# Designing a nanobody against a Rhizoctonia solani protein

Our target is the Inhibitor I9 domain-containing protein from Rhizoctonia solani: MSESSTVPILRSPENTIPNQYLVMLKDHGDLASHLAWLQQRDSTLDGEPPKCKVIHQFEQVYKGYAAVLTKPVLEDLTKRDDVESIAEDSRPSW

Our starting binder is this nanobody, numbered sequentially along its chain: QVQLQESGGGLVQPGGSLRLSCAASGDVSSILILGWYRQSPGKQRELVATIFSSGGTHHVYSVKGRFTISRENAKNAWYLQMNSLKPEDTGVYYCHALLSNYEASWGQGTQVTVSS

Predicted structure:
């Protein structure tokens, strides 16, 4: 099962914000539909309260968001056709 | 506030190479993601490549293996090396920065024309 359709998670070597990720969608992706899926997916985890939290949605040509994500939801995101990239959110140290 | 300045565009024959540069000034320590986007006439702006403050990079499928995004952090400069250029790569290329407060900054754009 070495299919390579999963989106890699870009790791930060330092200053990461725990459980917080940046998700960028492909051009054909629809942010509203994607976020609806995210809400639905989170709410079906064994009847537990939703634990994912969208922090910020990006507006213009950058189609994406910052969110707190649980591991199961994060793993599903790596398999979605509409996701371009996922990165650990961080405080930059340039 | 971050200011971005692109350079390096021009006219090139198919199969040729160009290197685009993005110089940043202002609060450059706040840049979380830097990306290169392009816009062909009559089309929407599309992502080409990104580099995260962590050093991770991503390239869209249509340019993978031909284009490489990179950075020189000590000089506040980022690059897009474009090899094996095709006519469909023609467009205005923009440098874009997403800041840690989730605000965005764009450069002015630089024209790349791939034509025989």
């Amino acid at each position: 099962m070495s299919e390579s359709s999963t989106v890699p998670i870009l790791r930060s070597p330092e200053n990461t914000i725990p459980n917080q990720y940046l998700v960028m969608l492909k051009d054909h992706g629809d942010l509203a539909s994607h976020l609806a899926w995210l809400q639905q997916r989170d709410s079906t985890l064994d009847g537990e309260p939703p634990k994912c939290k969208v922090i910020h949605q990006f507006e213009q040509v950058y189609k994406g968001y910052a969110a707190v994500l649980t591991k199961p939801v994060l793993e599903d995101l790596t398999k979605r056709d509409d996701v371009e990239s996922i990165a650990e959110d961080s405080r930059p140290s340039w | 506030q971050v200011q971005l300045q692109e350079s390096g565009g021009g006219l090139v024959q198919p199969g040729g190479s160009l290197r685009l540069s993005c110089a940043a000034s202002g609060d450059v320590s706040s840049i979380l993601i830097l990306g290169w986007y392009r816009q062909s006439p009559g089309k929407q702006r599309e992502l080409v490549a990104t580099i995260f403050s962590s050093g991770g990079t991503h390239h869209v499928y249509s340019v993978k293996g031909r284009f490489t995004i990179s950075r020189e952090n000590a000089k506040n400069a980022w690059y897009l090396q474009m090899n094996s250029l095709k006519p469909e790569d023609t467009g205005v290329y923009y440098c874009h920065a997403l800041l840690s407060n989730y605000e965005a900054s764009w450069g002015q754009g630089t024209q790349v024309t791939v034509s025989s």

Every structure and outcome you will hear about is a computed prediction, with no experimental test behind it.

## Glycine in place of Ser29

We begin in the binder's CDR1, with glycine in place of Ser29, which grazes target Pro92 and Trp94. Predicted affinity shows no real departure from the start, so we keep the starting design. Glycine grazes the same pair, suggesting that the serine hydroxyl contributes little.

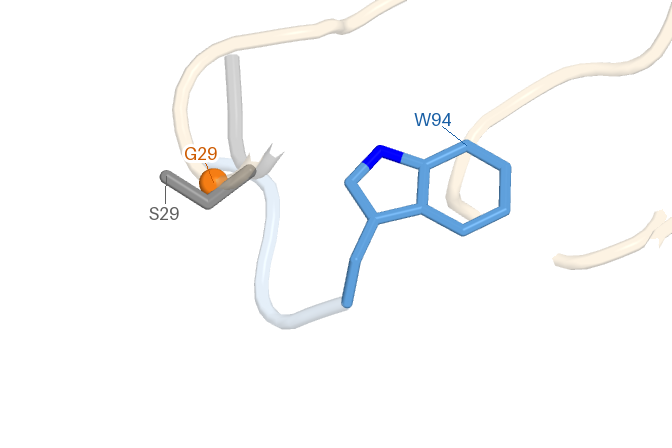
Glycine (orange) in place of Ser29 (gray), with target Trp94 (blue). Only one of the repeated predictions is pictured each time, with dashes for its possible hydrogen bonds; the description keeps to bonds found in a majority of the models.

## Tyrosine in place of Ser29

Now put tyrosine in place of that same lightly touching Ser29. The target is predicted to be engaged about as well as before, and serine stays. The ring does lie against target Trp94, but apparently adds little.

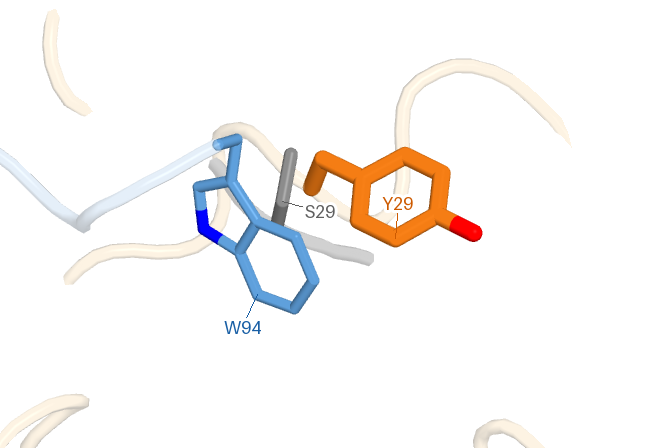
Tyrosine in place of Ser29, with target Trp94.

## Phenylalanine in place of Ser53

In CDR2, Ser53 rests against target Pro92 and Trp94. Phenylalanine in its place yields a binder modelled as equivalent, and is not kept. It reaches target Glu14 and Ser93 as well, so touching more residues need not mean a better design.

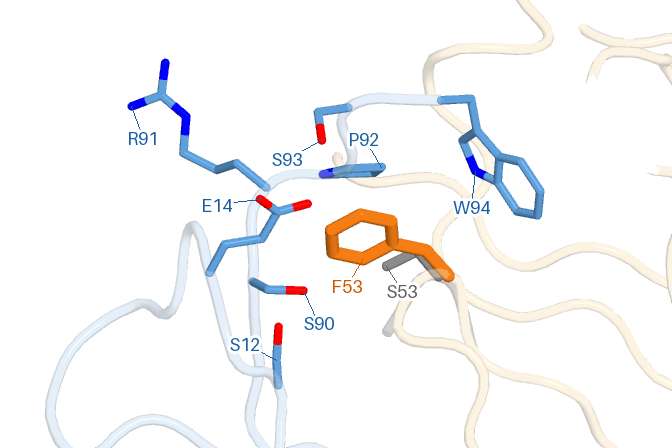
Phenylalanine in place of Ser53, with target Glu14, Pro92, Ser93 and Trp94.

## Valine in place of Ile33, arginine in place of Tyr102

Ile33 in CDR1 touches target Leu22 and Tyr62. Tyr102 in CDR3 hydrogen-bonds to target Gln20 and Asp89 and nestles against Ile55, His56, Phe58 and Ala66. Per the model, these substitutions probably impair recognition, and we drop them. No reliable pose emerges. Arginine may fit the ring's site poorly, but we cannot separate the two changes.

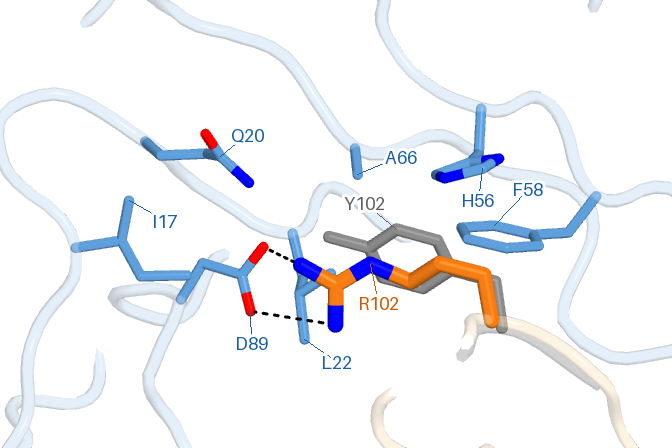
Arginine in place of Tyr102, with target Gln20, His56, Phe58 and Asp89.

## Lysine in place of His58

His58 in CDR2 hydrogen-bonds to target Glu84 and also touches Ser85. Lysine in its place gives a candidate likely on par with the best design so far, so histidine stays. Lysine holds no steady contact, and the contacts don't explain why that costs so little.

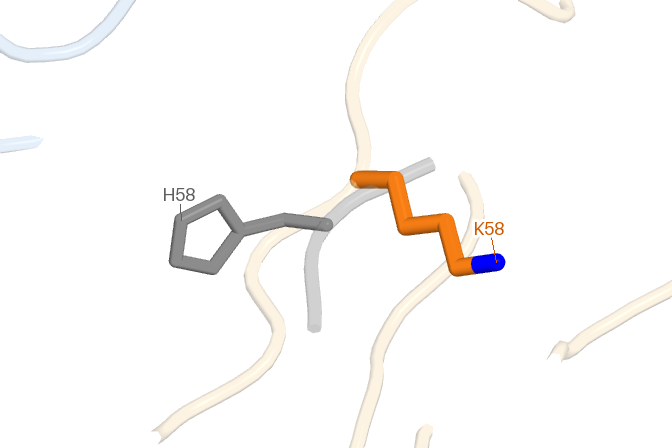
Lysine in place of His58, with the old binder laid onto the new pose and no target residue close enough to draw.

## Isoleucine in place of Thr50, serine in place of Thr57

Neither of these CDR2 threonines has a steady partner on the target. Replacing them leaves predicted binding much as it is, and neither change is kept. Ile50 meets target Met24 and Ser57 brushes target Leu10, seemingly to little effect.

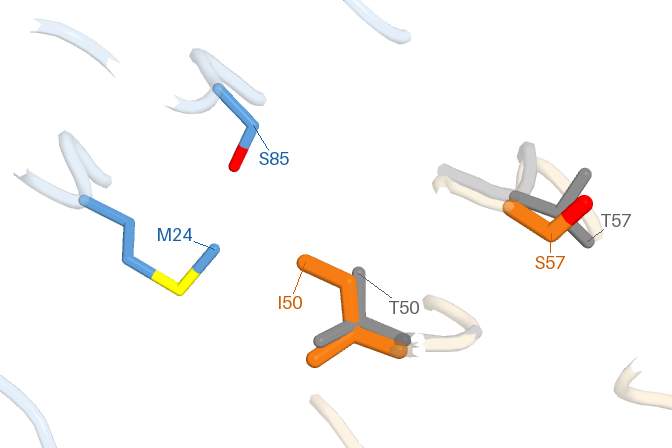
Isoleucine in place of Thr50 and serine in place of Thr57, with target Met24 and Ser85.

## Arginine in place of Leu32, aspartate in place of Ser54

Leu32 in CDR1 lies against target Leu22 and Pro92. Ser54 in CDR2 hydrogen-bonds to the backbone of target Arg11 and touches Ser12. Predicted affinity declines, so we discard the pair. The model cannot place this binder with confidence, and either new charge might be responsible.

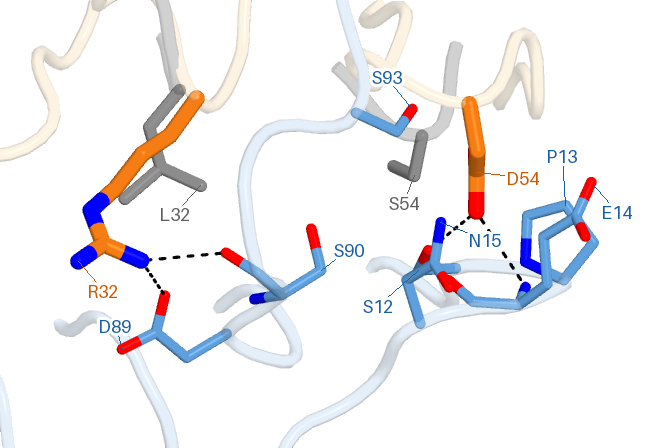
Arginine in place of Leu32 and aspartate in place of Ser54, with target Ser12, Glu14 and Asp89.

## Methionine in place of Ser30, isoleucine in place of Tyr102

Ser30 in CDR1 only skims target Pro92, while the binder's Tyr102 bonds to target Gln20 and Asp89. With these substitutions, the target is predicted to be engaged less well, and we move on without them. The pose is uncertain, but isoleucine has neither ring nor hydroxyl, a plausible cause.

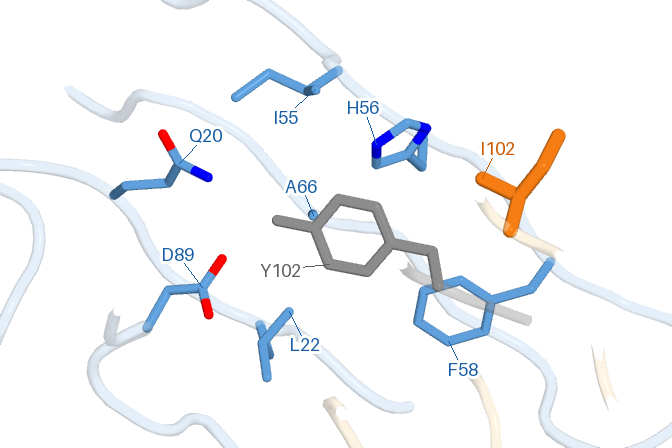
Isoleucine in place of Tyr102, with target Gln20, Phe58 and Asp89.

## Glycines in place of Leu34 and Ser54

Leu34 in CDR1 has no steady target contact, and the binder's Ser54 bonds to the backbone of target Arg11. Two glycines here yield a binder predicted to be tighter, which becomes the best design so far.

Gly34 just reaches target Trp94, and Gly54 skims target Ser12, Pro13 and Ser93. The binder's Ala104 gains contact with target Val61, while its Ile31 loses a backbone hydrogen bond to Trp94. The contacts offer no clear explanation; perhaps the loops settle more easily with less bulk.

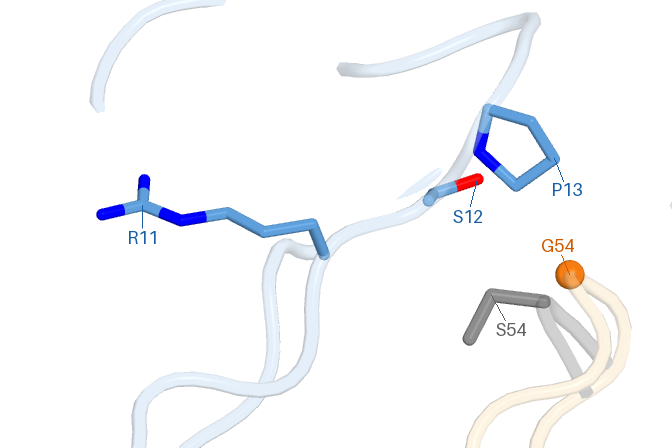
Glycine in place of Ser54, with target Arg11, Ser12 and Pro13.

## Valine in place of Ser30, serine in place of Tyr102

With both glycines carried forward, the binder's Ser30 still grazes target Pro92, and its Tyr102 still bonds to target Gln20 and Asp89. The model says this pair probably impairs recognition severely, so it goes. There is no dependable pose, though serine is presumably too short to put its hydroxyl where tyrosine does.

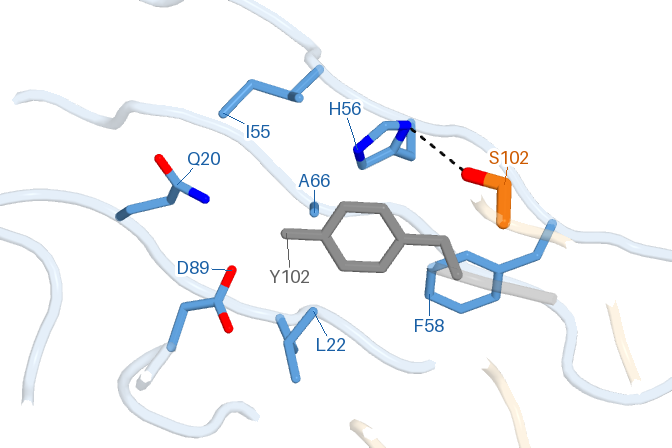
Serine in place of Tyr102, with target Gln20, Phe58 and Asp89.

## Proline in place of Leu32

The binder's Leu32 now rests on target Leu22. Proline in its place gives what is expected to be a far poorer binder, and is rejected. We get no trustworthy pose. Proline restricts the backbone and lacks an amide hydrogen, so it may distort CDR1.

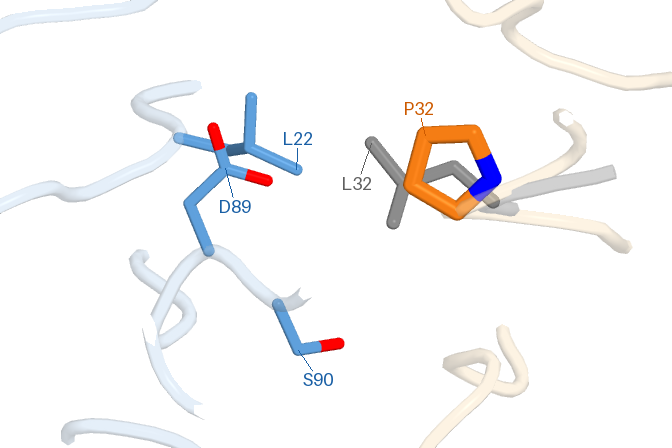
Proline in place of Leu32, with target Leu22, Asp89 and Ser90.

## Isoleucine in place of Val28, lysine in place of Leu32, leucine in place of Phe52

In CDR1, Val28 brushes target Trp94 and Leu32 touches target Leu22. In CDR2, Phe52 covers target Leu10 and Ala87. Together these substitutions greatly strengthen predicted binding, and all three go forward.

Ile28 now sits against Trp94, and Leu52 keeps phenylalanine's partners. Lys32 forms a salt bridge with target Asp89, hydrogen-bonds to the backbone of Ser90 and lies along Pro92. Elsewhere, target Val61 trades the binder's His96 and Ala104 for its Arg45. The new charge pair is an attractive explanation, but this candidate does not isolate it.

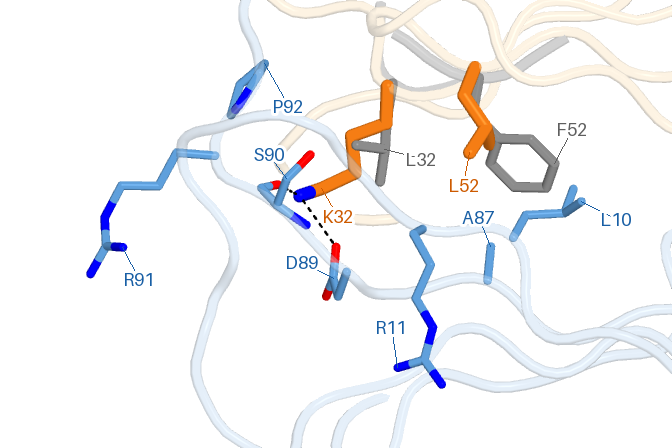
Lysine in place of Leu32 and leucine in place of Phe52, with target Leu10, Ala87, Asp89, Ser90 and Pro92.

## Glutamines in place of Lys32 and Leu98

The binder's Lys32 holds that salt bridge, and Leu98 in CDR3 touches target Leu22, Phe58 and Tyr62. Predicted affinity falls steeply from the best design so far, which we retain. Gln32 keeps only a hydrogen bond to target Asp89, while Gln98 touches Phe58 and hydrogen-bonds to Tyr62. Losing the charge pair and putting an amide on a hydrophobic patch could both hurt.

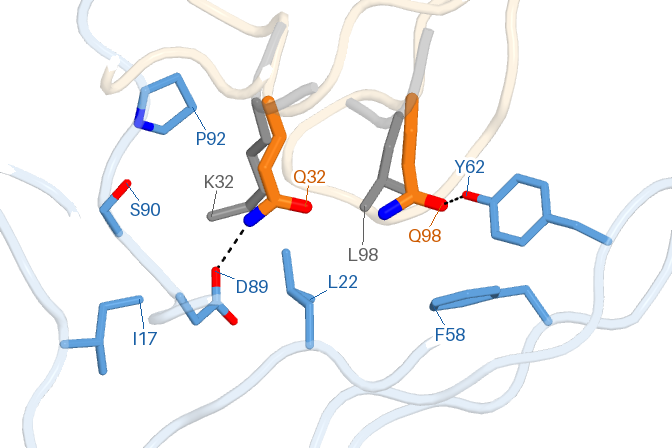
Glutamines in place of Lys32 and Leu98, with target Leu22, Phe58, Tyr62 and Asp89.

## Isoleucine in place of Ser53, leucine in place of Tyr102

The binder's Ser53 touches target Trp94, and its Tyr102 bonds to target Gln20 and Asp89 beside Phe58. With both replaced, the target is modelled as engaged far less well, so neither change survives. The pose is unresolved, but hydrophobic bulk alone may be insufficient at position 102.

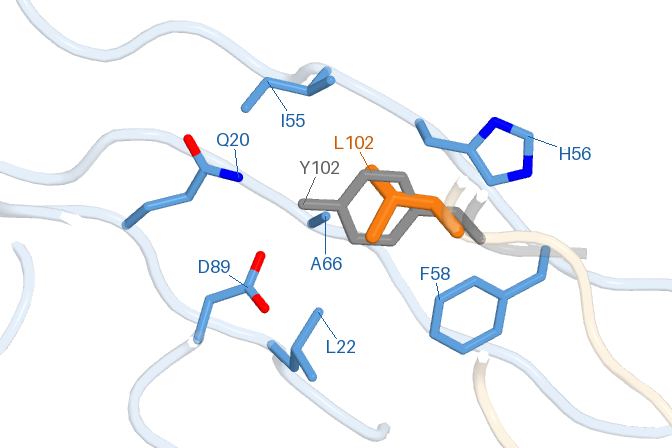
Leucine in place of Tyr102, with target Gln20, Leu22, Phe58 and Asp89.

## Valine in place of Ser29, arginine in place of Lys32, methionine in place of Leu52

On the binder, Ser29 skims target Pro92, Lys32 pairs with target Asp89, and Leu52 covers target Leu10 and Ala87. This trio yields a binder predicted to be looser, and is set aside. Yet Arg32 and Met52 keep their predecessors' contacts, and Val29 merely grazes target Pro92, Ser93 and Trp94. The contacts don't account for the decline.

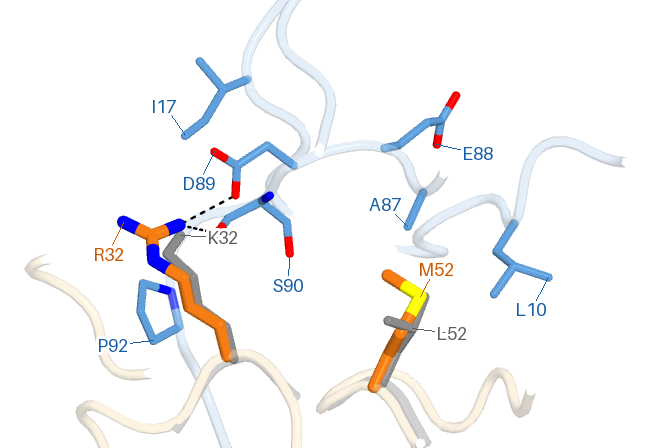
Arginine in place of Lys32 and methionine in place of Leu52, with target Leu10, Ala87, Asp89 and Pro92.

## Serine in place of Tyr102, glycine in place of Ala104

Both positions lie in CDR3, where Tyr102 bonds to target Gln20 and Asp89 and Ala104 brushes target Glu59. Per the model, recognition probably suffers greatly, and we drop the pair. No convincing pose appears. Losing tyrosine is the likelier cause, given the earlier candidates without it.

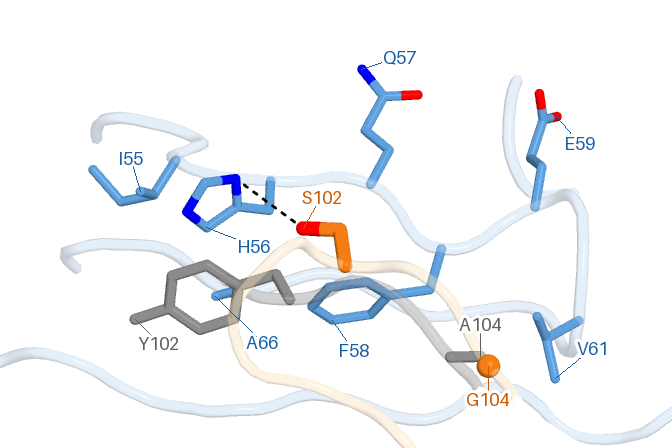
Serine in place of Tyr102 and glycine in place of Ala104, with target His56, Phe58, Glu59 and Val61.

## Glutamate in place of Gly34, asparagine in place of Thr57

The binder's Gly34 lightly touches target Trp94, as its Thr57 does target Leu10. This candidate is expected to be a far poorer binder, and is not kept. Glu34 presses on Trp94 and hydrogen-bonds to it, while Asn57 has no steady partner. The pose shifts, with the binder's Ser53 leaving Trp94 and its His58 losing a bond to the backbone of target Glu84. Accommodating glutamate may cost more than its bond returns.

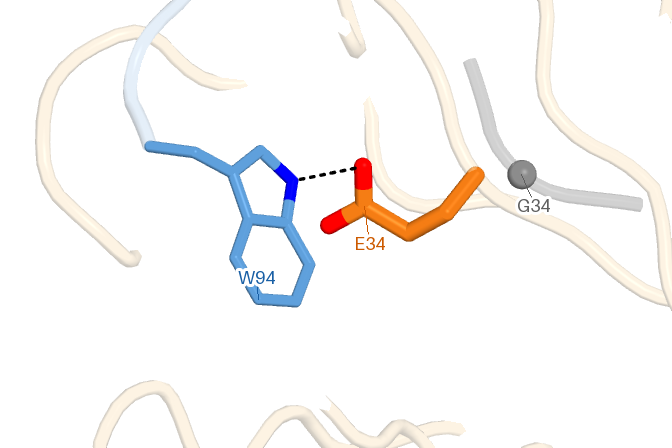
Glutamate in place of Gly34, with target Trp94.

## Leucine in place of Gly34, alanine in place of His58, phenylalanine in place of Ala104

The binder's Gly34 and Ala104 skim target Trp94 and Glu59 respectively, while its His58 bonds to both side chain and backbone of target Glu84. These substitutions weaken predicted binding, and we leave them behind.

Phe104 spreads over target Phe58, Gln60, Val61 and Tyr62. But Ala58 touches only target Leu10, Leu34 has no steady contact, and the binder's Ile28 leaves Trp94. Those losses may outweigh whatever the ring adds.

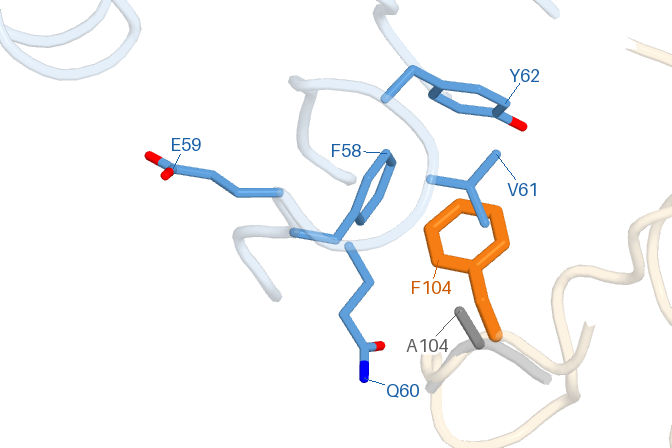
Phenylalanine in place of Ala104, with target Phe58, Gln60, Val61 and Tyr62.

## Threonine in place of His96

His96, at the base of CDR3, leans on target Tyr62. With threonine in its place, predicted affinity improves on the best design so far, and we keep it. Thr96 touches target Val61 and Tyr62, hydrogen-bonding to the latter through both backbone and side chain. The binder's Ile33 also reaches Tyr62, and its Tyr37 bonds to the backbone of Val61, though its Leu98 leaves target Leu22. The smaller polar residue probably lets this target loop sit closer.

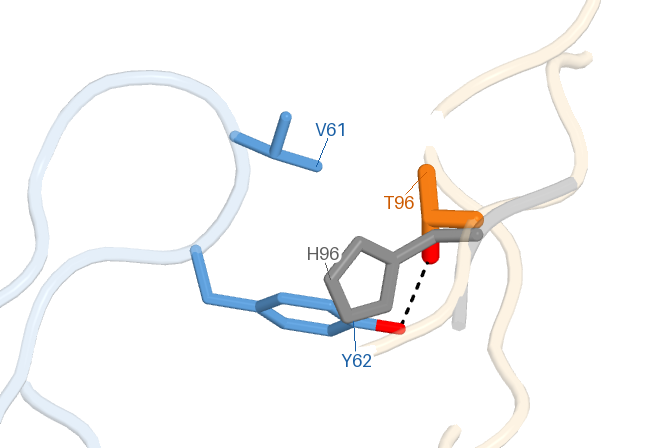
Threonine in place of His96, with target Val61 and Tyr62.

## The substitutions together

Our overall best carries Ile28, Lys32, Gly34, Leu52, Gly54 and Thr96. It is predicted to bind far better than the start, with a confidently modelled interface.

Here is its sequence: QVQLQESGGGLVQPGGSLRLSCAASGDISSIKIGGWYRQSPGKQRELVATILSGGGTHHVYSVKGRFTISRENAKNAWYLQMNSLKPEDTGVYYCTALLSNYEASWGQGTQVTVSS

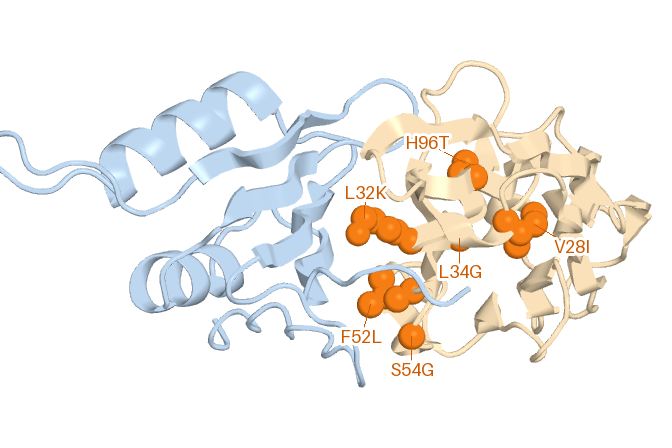
The whole final complex, with the target pale blue, the binder pale orange and the side chains that differ from the start as orange spheres.

So what does this target want? Around target Asp89, the predictions favor lysine at binder position 32 for a salt bridge, and tyrosine at 102 for its ring and hydrogen bonds. Every candidate lacking that tyrosine fares worse, although none changes it alone.

At target Phe58, Val61 and Tyr62, they favor a small hydrogen-bonding threonine at 96, supported by the binder's Ile33, Tyr37 and Leu98. Target Trp94 is surrounded by the binder's Ile28, Ile31, Ser53, Arg71 and Trp78. Leucine at 52 covers target Leu10 and Ala87, and glycines at 34 and 54 are favored as a pair. Histidine at 58 bonds to target Glu84, though lysine does about as well in the starting design.

The predictions argue against proline at 32 and, less directly, against arginine or glutamine there, glutamine at 98 and glutamate at 34. Aromatic rings at 29 or 53 add contact without any predicted gain.